User: The target is a YdhG-like domain-containing protein from Actinomycetes, possibly just one domain of it, and the binder is a 66-residue minibinder.

Target: MSAYDQWLAEVPSELKRQKLTEILQWIQRSYPDLTVEIKWKQPMFIDPEGHFIIAFSYSKPNILVAPEGYLIEQFSEKIIAAGYSHGKKLMRIGDNQAVDYDLLSDFIETNLKVRKGTVGFWHKS

Starting binder: MSKVKLTKKQIKALEEFLKSDVIEEFELLIVMMELGFSDYSDFMDFVKENLPDYKDKVLEIIKQNQ

The two are predicted to dock like this:
Amino acid sequence: MSAYDQWLAEVPSELKRQKLTEILQWIQRSYPDLTVEIKWKQPMFIDPEGHFIIAFSYSKPNILVAPEGYLIEQFSEKIIAAGYSHGKKLMRIGDNQAVDYDLLSDFIETNLKVRKGTVGFWHKS
Amino acid sequence: MSKVKLTKKQIKALEEFLKSDVIEEFELLIVMMELGFSDYSDFMDFVKENLPDYKDKVLEIIKQNQ
Repeated sequence: MSAYDQWLAEVPSELKRQKLTEILQWIQRSYPDLTVEIKWKQPMFIDPEGHFIIAFSYSKPNILVAPEGYLIEQFSEKIIAAGYSHGKKLMRIGDNQAVDYDLLSDFIETNLKVRKGTVGFWHKS
Repeated sequence: MSKVKLTKKQIKALEEFLKSDVIEEFELLIVMMELGFSDYSDFMDFVKENLPDYKDKVLEIIKQNQ
């Protein structure tokens, strides 16, 4: 039983639930050292050193991906090229858009590399 | 009265964030966590005292998902 099973069960859209399930399970398989926790009612992946790595939520038309703001800025051109919009702290994947897993890997792997050996839950620019 | 103290740089960054055209509630929650706020009440106290022009915008963001 995964920490996010109840959270997924509460997602109202079947399509959104299936896409989120696939994303969250893919992260656990691809990055087995990450721990997932529900914080502020949202699934968050945390590395072995206690760093925030990536979190997920949804809105009515989107899946929401929050890798940290510095990564949104760093990868803004790639986010737009994938067809997604973004704010300062998150990227939006529309319900009718495919999930770009290479981009998710870029977020996760870059944050892991940058954060290695540092102190604190959040990245400090 | 909010118990969280922010530097001038942090307040400026928060204001620039709040100027964004579209803010998801999840995005606001992340900013609140990054800045050390414990809940919406503490955050609203801070906004009322330090960034009062943004009070109504923040309330609208919170209400969108209720």

What is the site like?

Model: The target offers a strand surface, including A55, F56, L64, A66, L90 and R92, bordered by loops carrying W40, K88, K89 and W122. The binder meets it mainly with its second helix and the preceding loop. All structures and binding outcomes here are predicted, not measured.

User: Binder V22 only grazes target R92. Could you help me understand how V22->I affects recognition?

Model: Predicted recognition is essentially the same. Isoleucine also just brushes R92, so its extra carbon seems to add little. The starting design remains the running best.

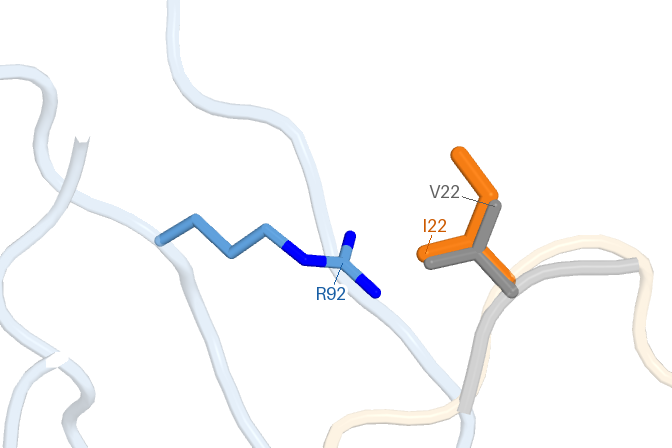
V22->I near R92, with the old side chain gray, the new one orange and target residues blue. The close-ups each come from a single predicted structure, whose polar contacts are dashed; the text follows the consensus of the predictions, so the two can differ.

User: E34 forms a salt bridge with target K89 and rests on W122, but sits near the like-charged E68. Verdict on E34->Y?

Model: Strongly detrimental in the prediction. Tyrosine touches target W122 and K124 but gives up the salt bridge, which may matter more than relieving the repulsion.

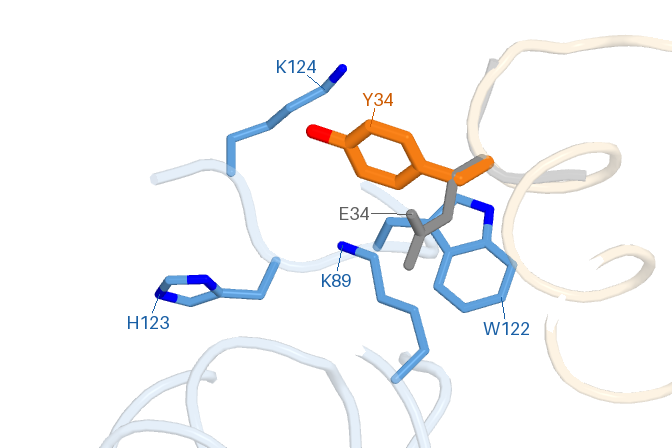
E34->Y with target K89, W122, H123 and K124.

User: F17 lies against target K88, and F37 skims W40. I'm worried about F17->M + E34->Q + F37->Y. Should I be?

Model: Yes, binding is predicted to worsen. M17 and Y37 make similar contacts, and binder V22 gains a backbone hydrogen bond to target R92. Q34 trades the K89 salt bridge for a hydrogen bond, again suggesting the charge helps, though the substitutions are not separated.

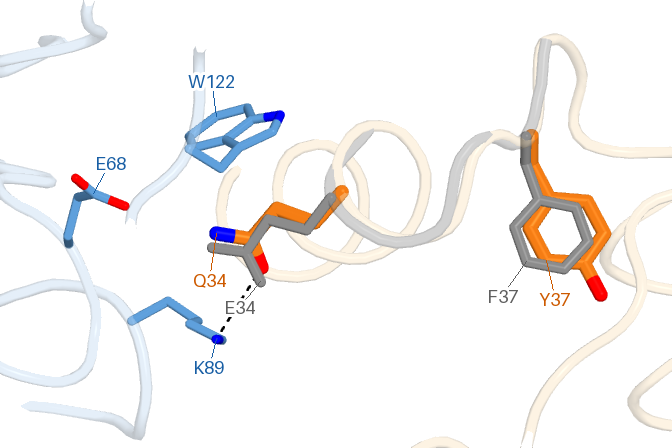
E34->Q and F37->Y with target E68, K89 and W122.

User: F26 nestles among target Q42, A55, F56, S57, L64, A66 and L90, while S38 grazes W40. Is binding worse or better with V22->M + F26->L + S38->N?

Model: Much worse, as modelled. M22 makes a backbone hydrogen bond to R92 and N38 stays peripheral, but L26 loses A55, F56 and L64. An underfilled pocket is the likeliest cause.

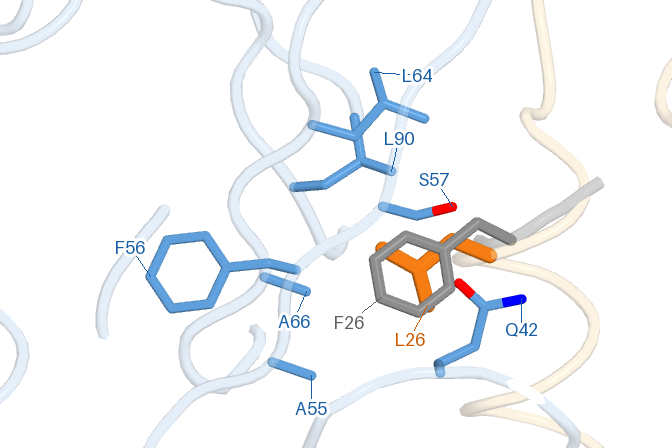
F26->L with target Q42, A55, F56, S57, L64, A66 and L90.

User: E24 pairs with target R92 and touches L64 and L90. E27 hydrogen-bonds to the target's K88 and K89 backbone, and I30 contacts A66 and W122. How does E24->L + E27->R + I30->V affect recognition?

Model: Predicted recognition suffers badly, and no reliable binding arrangement emerges. Removing two acids and adding arginine beside a basic patch is probably unfavorable, but blame cannot be divided.

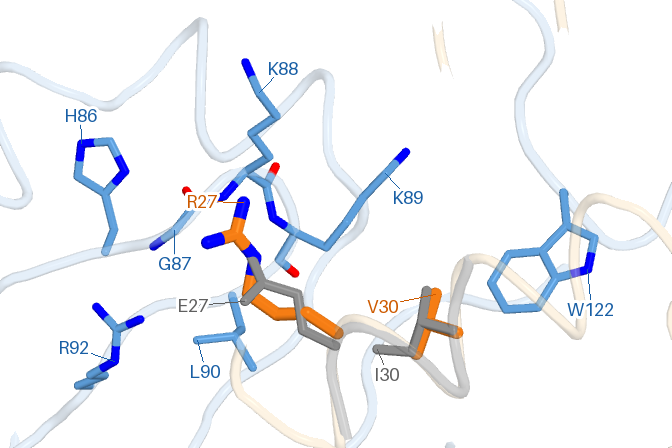
E27->R and I30->V, overlaid on the earlier design's pose, near target K88, K89, R92 and W122.

User: E16 and S20 lightly touch target K88, next to binder F17. Verdict on E16->D + F17->Y + S20->N?

Model: Predicted to be very detrimental. None of the new residues holds a steady target contact. Binder E24 loses target L64 and F26 loses L90, although E34 gains packing against K89. The binder may sit differently.

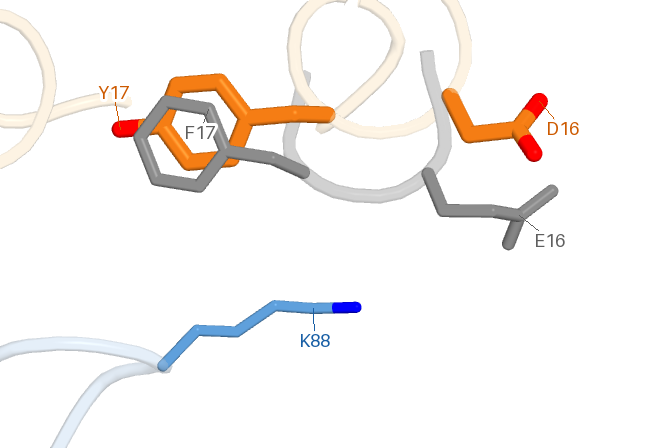
F17->Y and E16->D near target K88.

User: Should I worry about E24->G alone, at the residue that pairs with target R92?

Model: Yes, predicted binding falls sharply. Glycine loses the salt bridge and the L64 and L90 contacts, and added packing of binder E34 on target K89 does not compensate. The loop may also become too flexible.

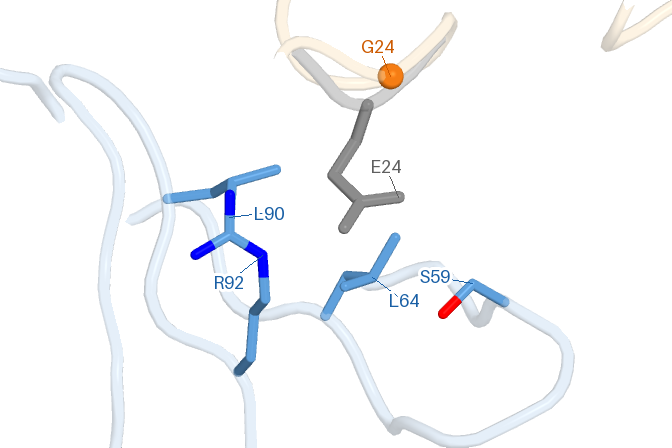
E24->G with target S59, L64, L90 and R92.

User: I30 sits against target A66 and W122. Worse or better with I30->W?

Model: Far worse in the prediction, which cannot place the binder with confidence. Tryptophan is probably too bulky for this space.

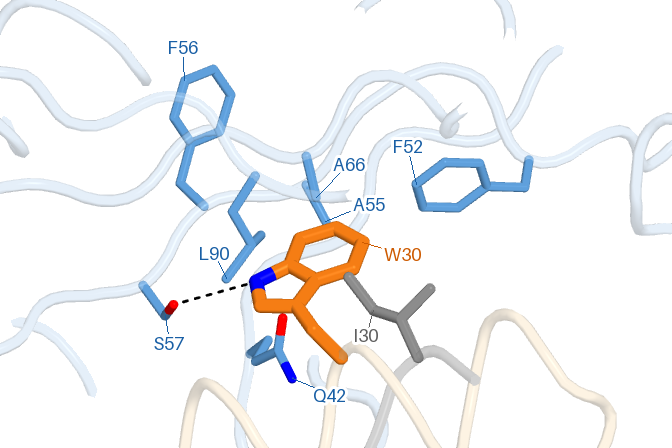
I30->W with target Q42, F52, A55, F56, S57, A66 and L90.

User: Back at E24, beside target L64, L90 and R92, what does E24->D do to recognition?

Model: Predicted recognition improves, and this becomes the running best. Aspartate keeps those contacts and the salt bridge, while binder E27 now also pairs with R92. The shorter acid may let both carboxylates gather around the arginine.

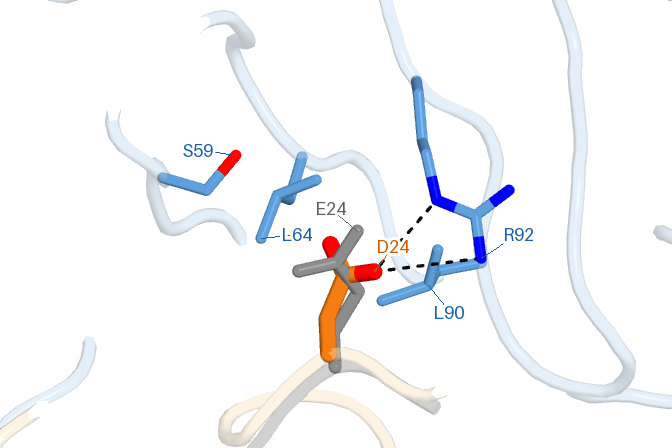
E24->D with target S59, L64, L90 and R92.

User: So D24 and E27 share target R92, and S38 grazes W40. Verdict on D24->E + E27->P + S38->G?

Model: Heavily detrimental by prediction, with no dependable pose. Glutamate at 24 is compatible with the starting interface, so proline is the main suspect: it removes E27's charge and hydrogen bonds and can distort the helix.

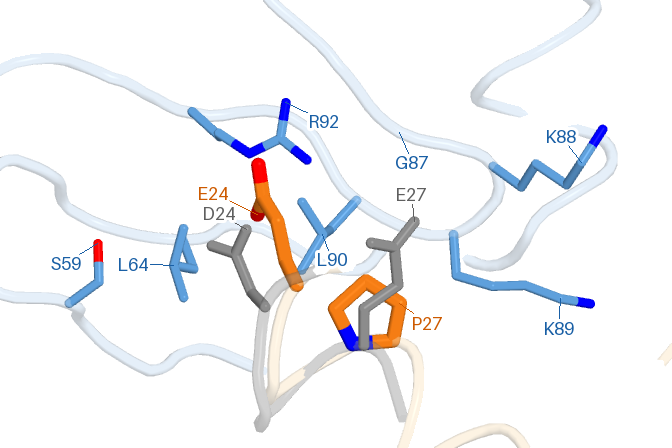
E27->P and D24->E, overlaid on the earlier design's pose, near target K88, K89, L90 and R92.

User: I'm worried F17->L might disturb the contact with target K88. Should I be?

Model: No, it seems to leave predicted binding alone. Leucine still lies against K88, so the ring appears dispensable. Binder E27 loses its bridge to target R92, suggesting that bridge is not the whole explanation for D24's advantage. The running best keeps F17.

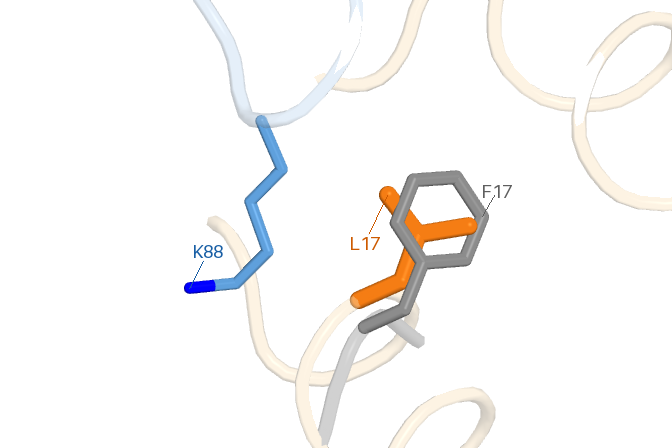
F17->L beside target K88.

User: L29 leans on target W40 and V31 on K89. Is binding worse or better with L29->M + V31->A + S38->N?

Model: Worse, according to the prediction. All three keep their partners, and binder F17 even gains target K89, so the contacts do not explain it. Alanine may simply cover less of the lysine.

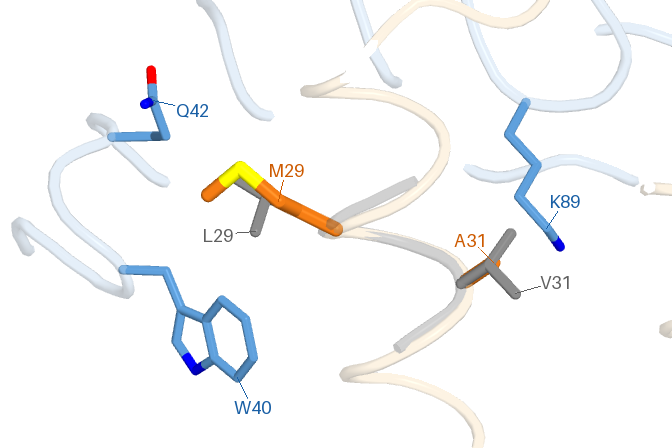
L29->M and V31->A with target W40, Q42 and K89.

User: F37 hardly reaches target W40. How does F37->Y by itself affect recognition?

Model: Predicted recognition looks about the same. Tyrosine remains at the fringe, where its hydroxyl seems to find no partner. The running best keeps F37.

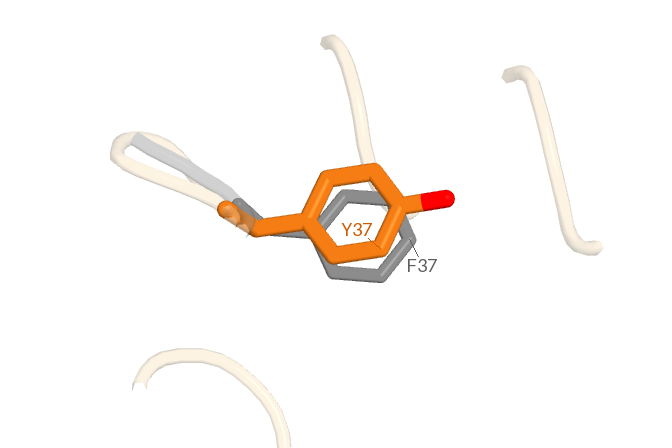
F37->Y, with no target residue close enough to draw.

User: M33 touches target W40, M44 and W122. Verdict on M33->L?

Model: Neutral in the prediction, so M33 stays. Leucine keeps both tryptophans but misses M44, while binder I30 loses target A66 and M32 loses W40. Hydrophobic contact with the two rings may be enough here.

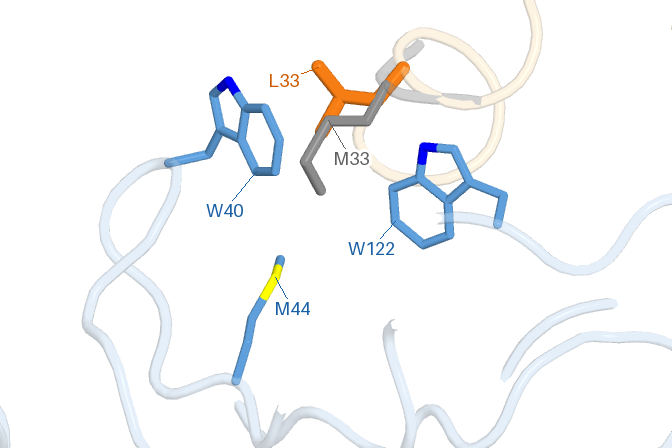
M33->L with target W40, M44 and W122.

User: F26 fills the strand pocket, with L29 on target W40 and V31 on K89. Should F26->M + L29->M + V31->F worry me?

Model: Yes, binding is predicted to worsen greatly, with no trustworthy placement. Methionine may fill the pocket poorly and F31 may crowd target K89, but neither effect is isolated.

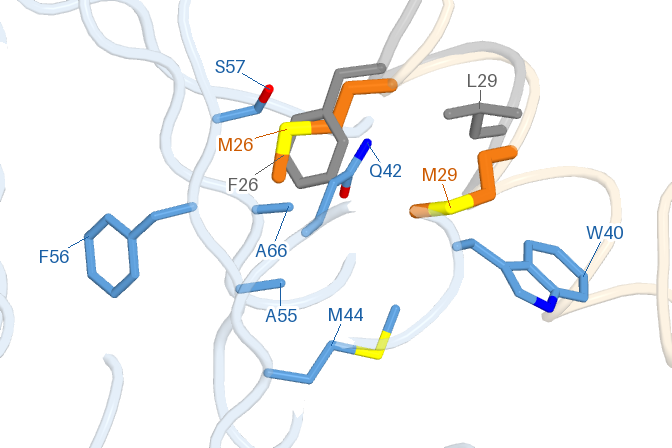
F26->M and L29->M with target W40, Q42, M44, A55, F56, S57 and A66.

User: And with only F26->L in that pocket, worse or better?

Model: Much worse, as computed. Leucine keeps most of the pocket contacts but loses target A55, while binder F17 loses K88 and I30 loses A66. Touching nearly the same residues is apparently no substitute for a broad, flat ring.

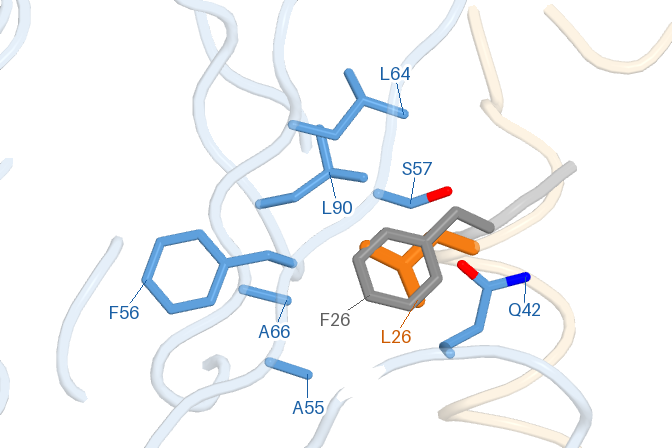
F26->L with target Q42, A55, F56, S57, L64, A66 and L90.

User: E27 binds the backbone of target K88 and K89, touches G87 and L90, and pairs with R92. What does E27->K do to recognition?

Model: Predicted recognition suffers severely, and the binder's position becomes uncertain. Lysine cannot accept hydrogen bonds from backbone amides, and its positive charge is probably repelled by this patch.

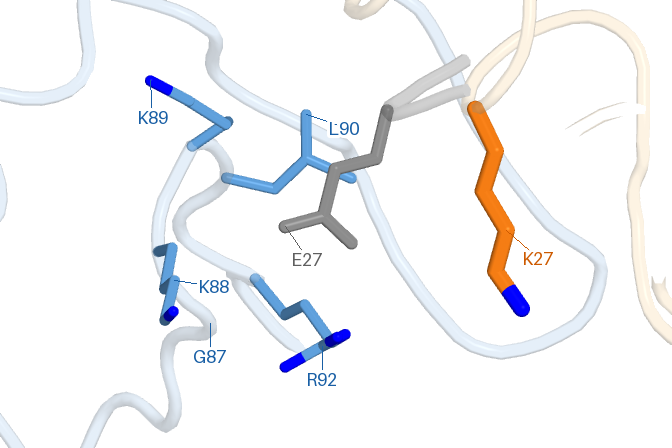
E27->K with target G87, K88, K89, L90 and R92.

User: Verdict on D24->L + F26->L + L29->R, at the residues facing target R92, the pocket and W40?

Model: Strongly detrimental in the prediction, without a credible pose. F26->L is already costly alone, and losing the acid and putting a charge against W40 may add to the damage.

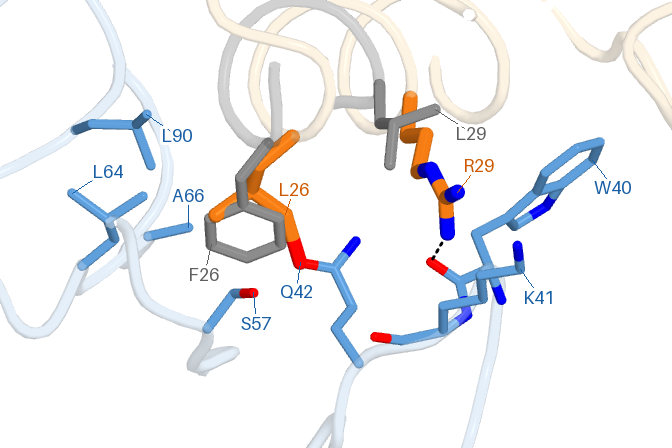
F26->L and L29->R with target W40, K41, Q42, S57, L64, A66 and L90.

User: Binder Q10 and V58 have no stable target contact, and V22 grazes target R92. Should I worry about Q10->E + V22->I + V58->A?

Model: No, it is predicted to enhance binding and becomes the running best. I22 makes a backbone hydrogen bond to R92, binder D24 now also packs against that arginine, and E10 and A58 remain off the interface. No single substitution earns the credit: V22->I alone is neutral in the starting design, and that hydrogen bond also appears in poorer variants.

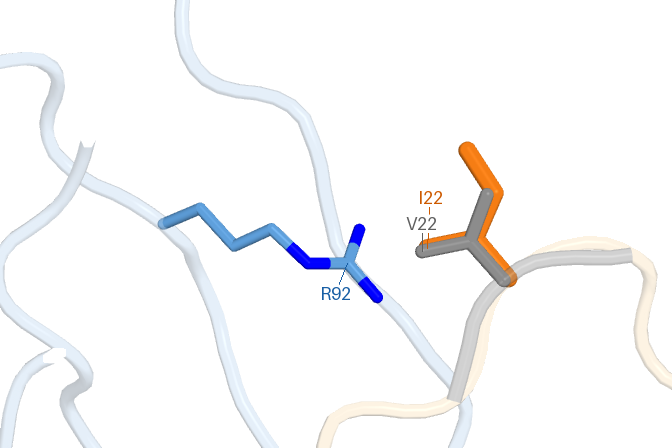
V22->I beside target R92.

User: Which design is best overall, and what does this target want?

Model: The best carries Q10->E + V22->I + E24->D + V58->A. It is predicted to bind better than the start, with a confidently modelled interface.

Final binder: MSKVKLTKKEIKALEEFLKSDIIDEFELLIVMMELGFSDYSDFMDFVKENLPDYKDKALEIIKQNQ

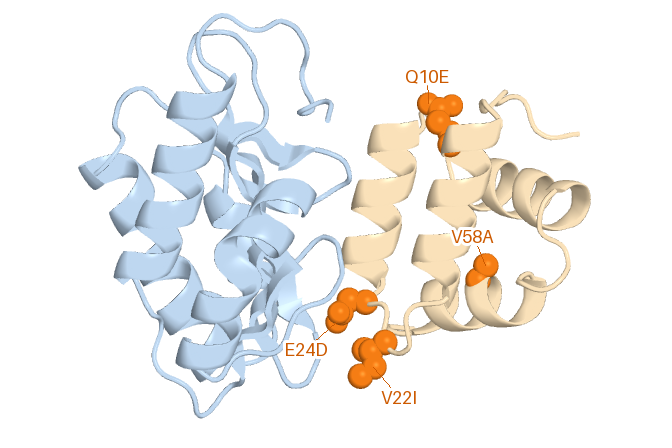
The final complex, with the target pale blue, the binder pale orange and the side chains that differ from the start as orange spheres.

The predictions favor a hydrophobic core flanked by acids. Binder position 26 wants phenylalanine in the strand pocket, and position 30 suits a moderate hydrophobic residue such as isoleucine. L29, M32 and M33 cover target W40, with M33 also reaching W122, and V31 rests on K89.

Among the acids, aspartate beats glutamate at binder position 24, facing target R92. E27 suits the target's K88 and K89 backbone, and E34 pairs with K89. There is more latitude at binder positions 17 and 33, which tolerate leucine, and at 37, which tolerates tyrosine.

The predictions argue against shrinking F26, putting tryptophan at 30, stripping the acid from 24 or 34, and placing a positive charge at 27.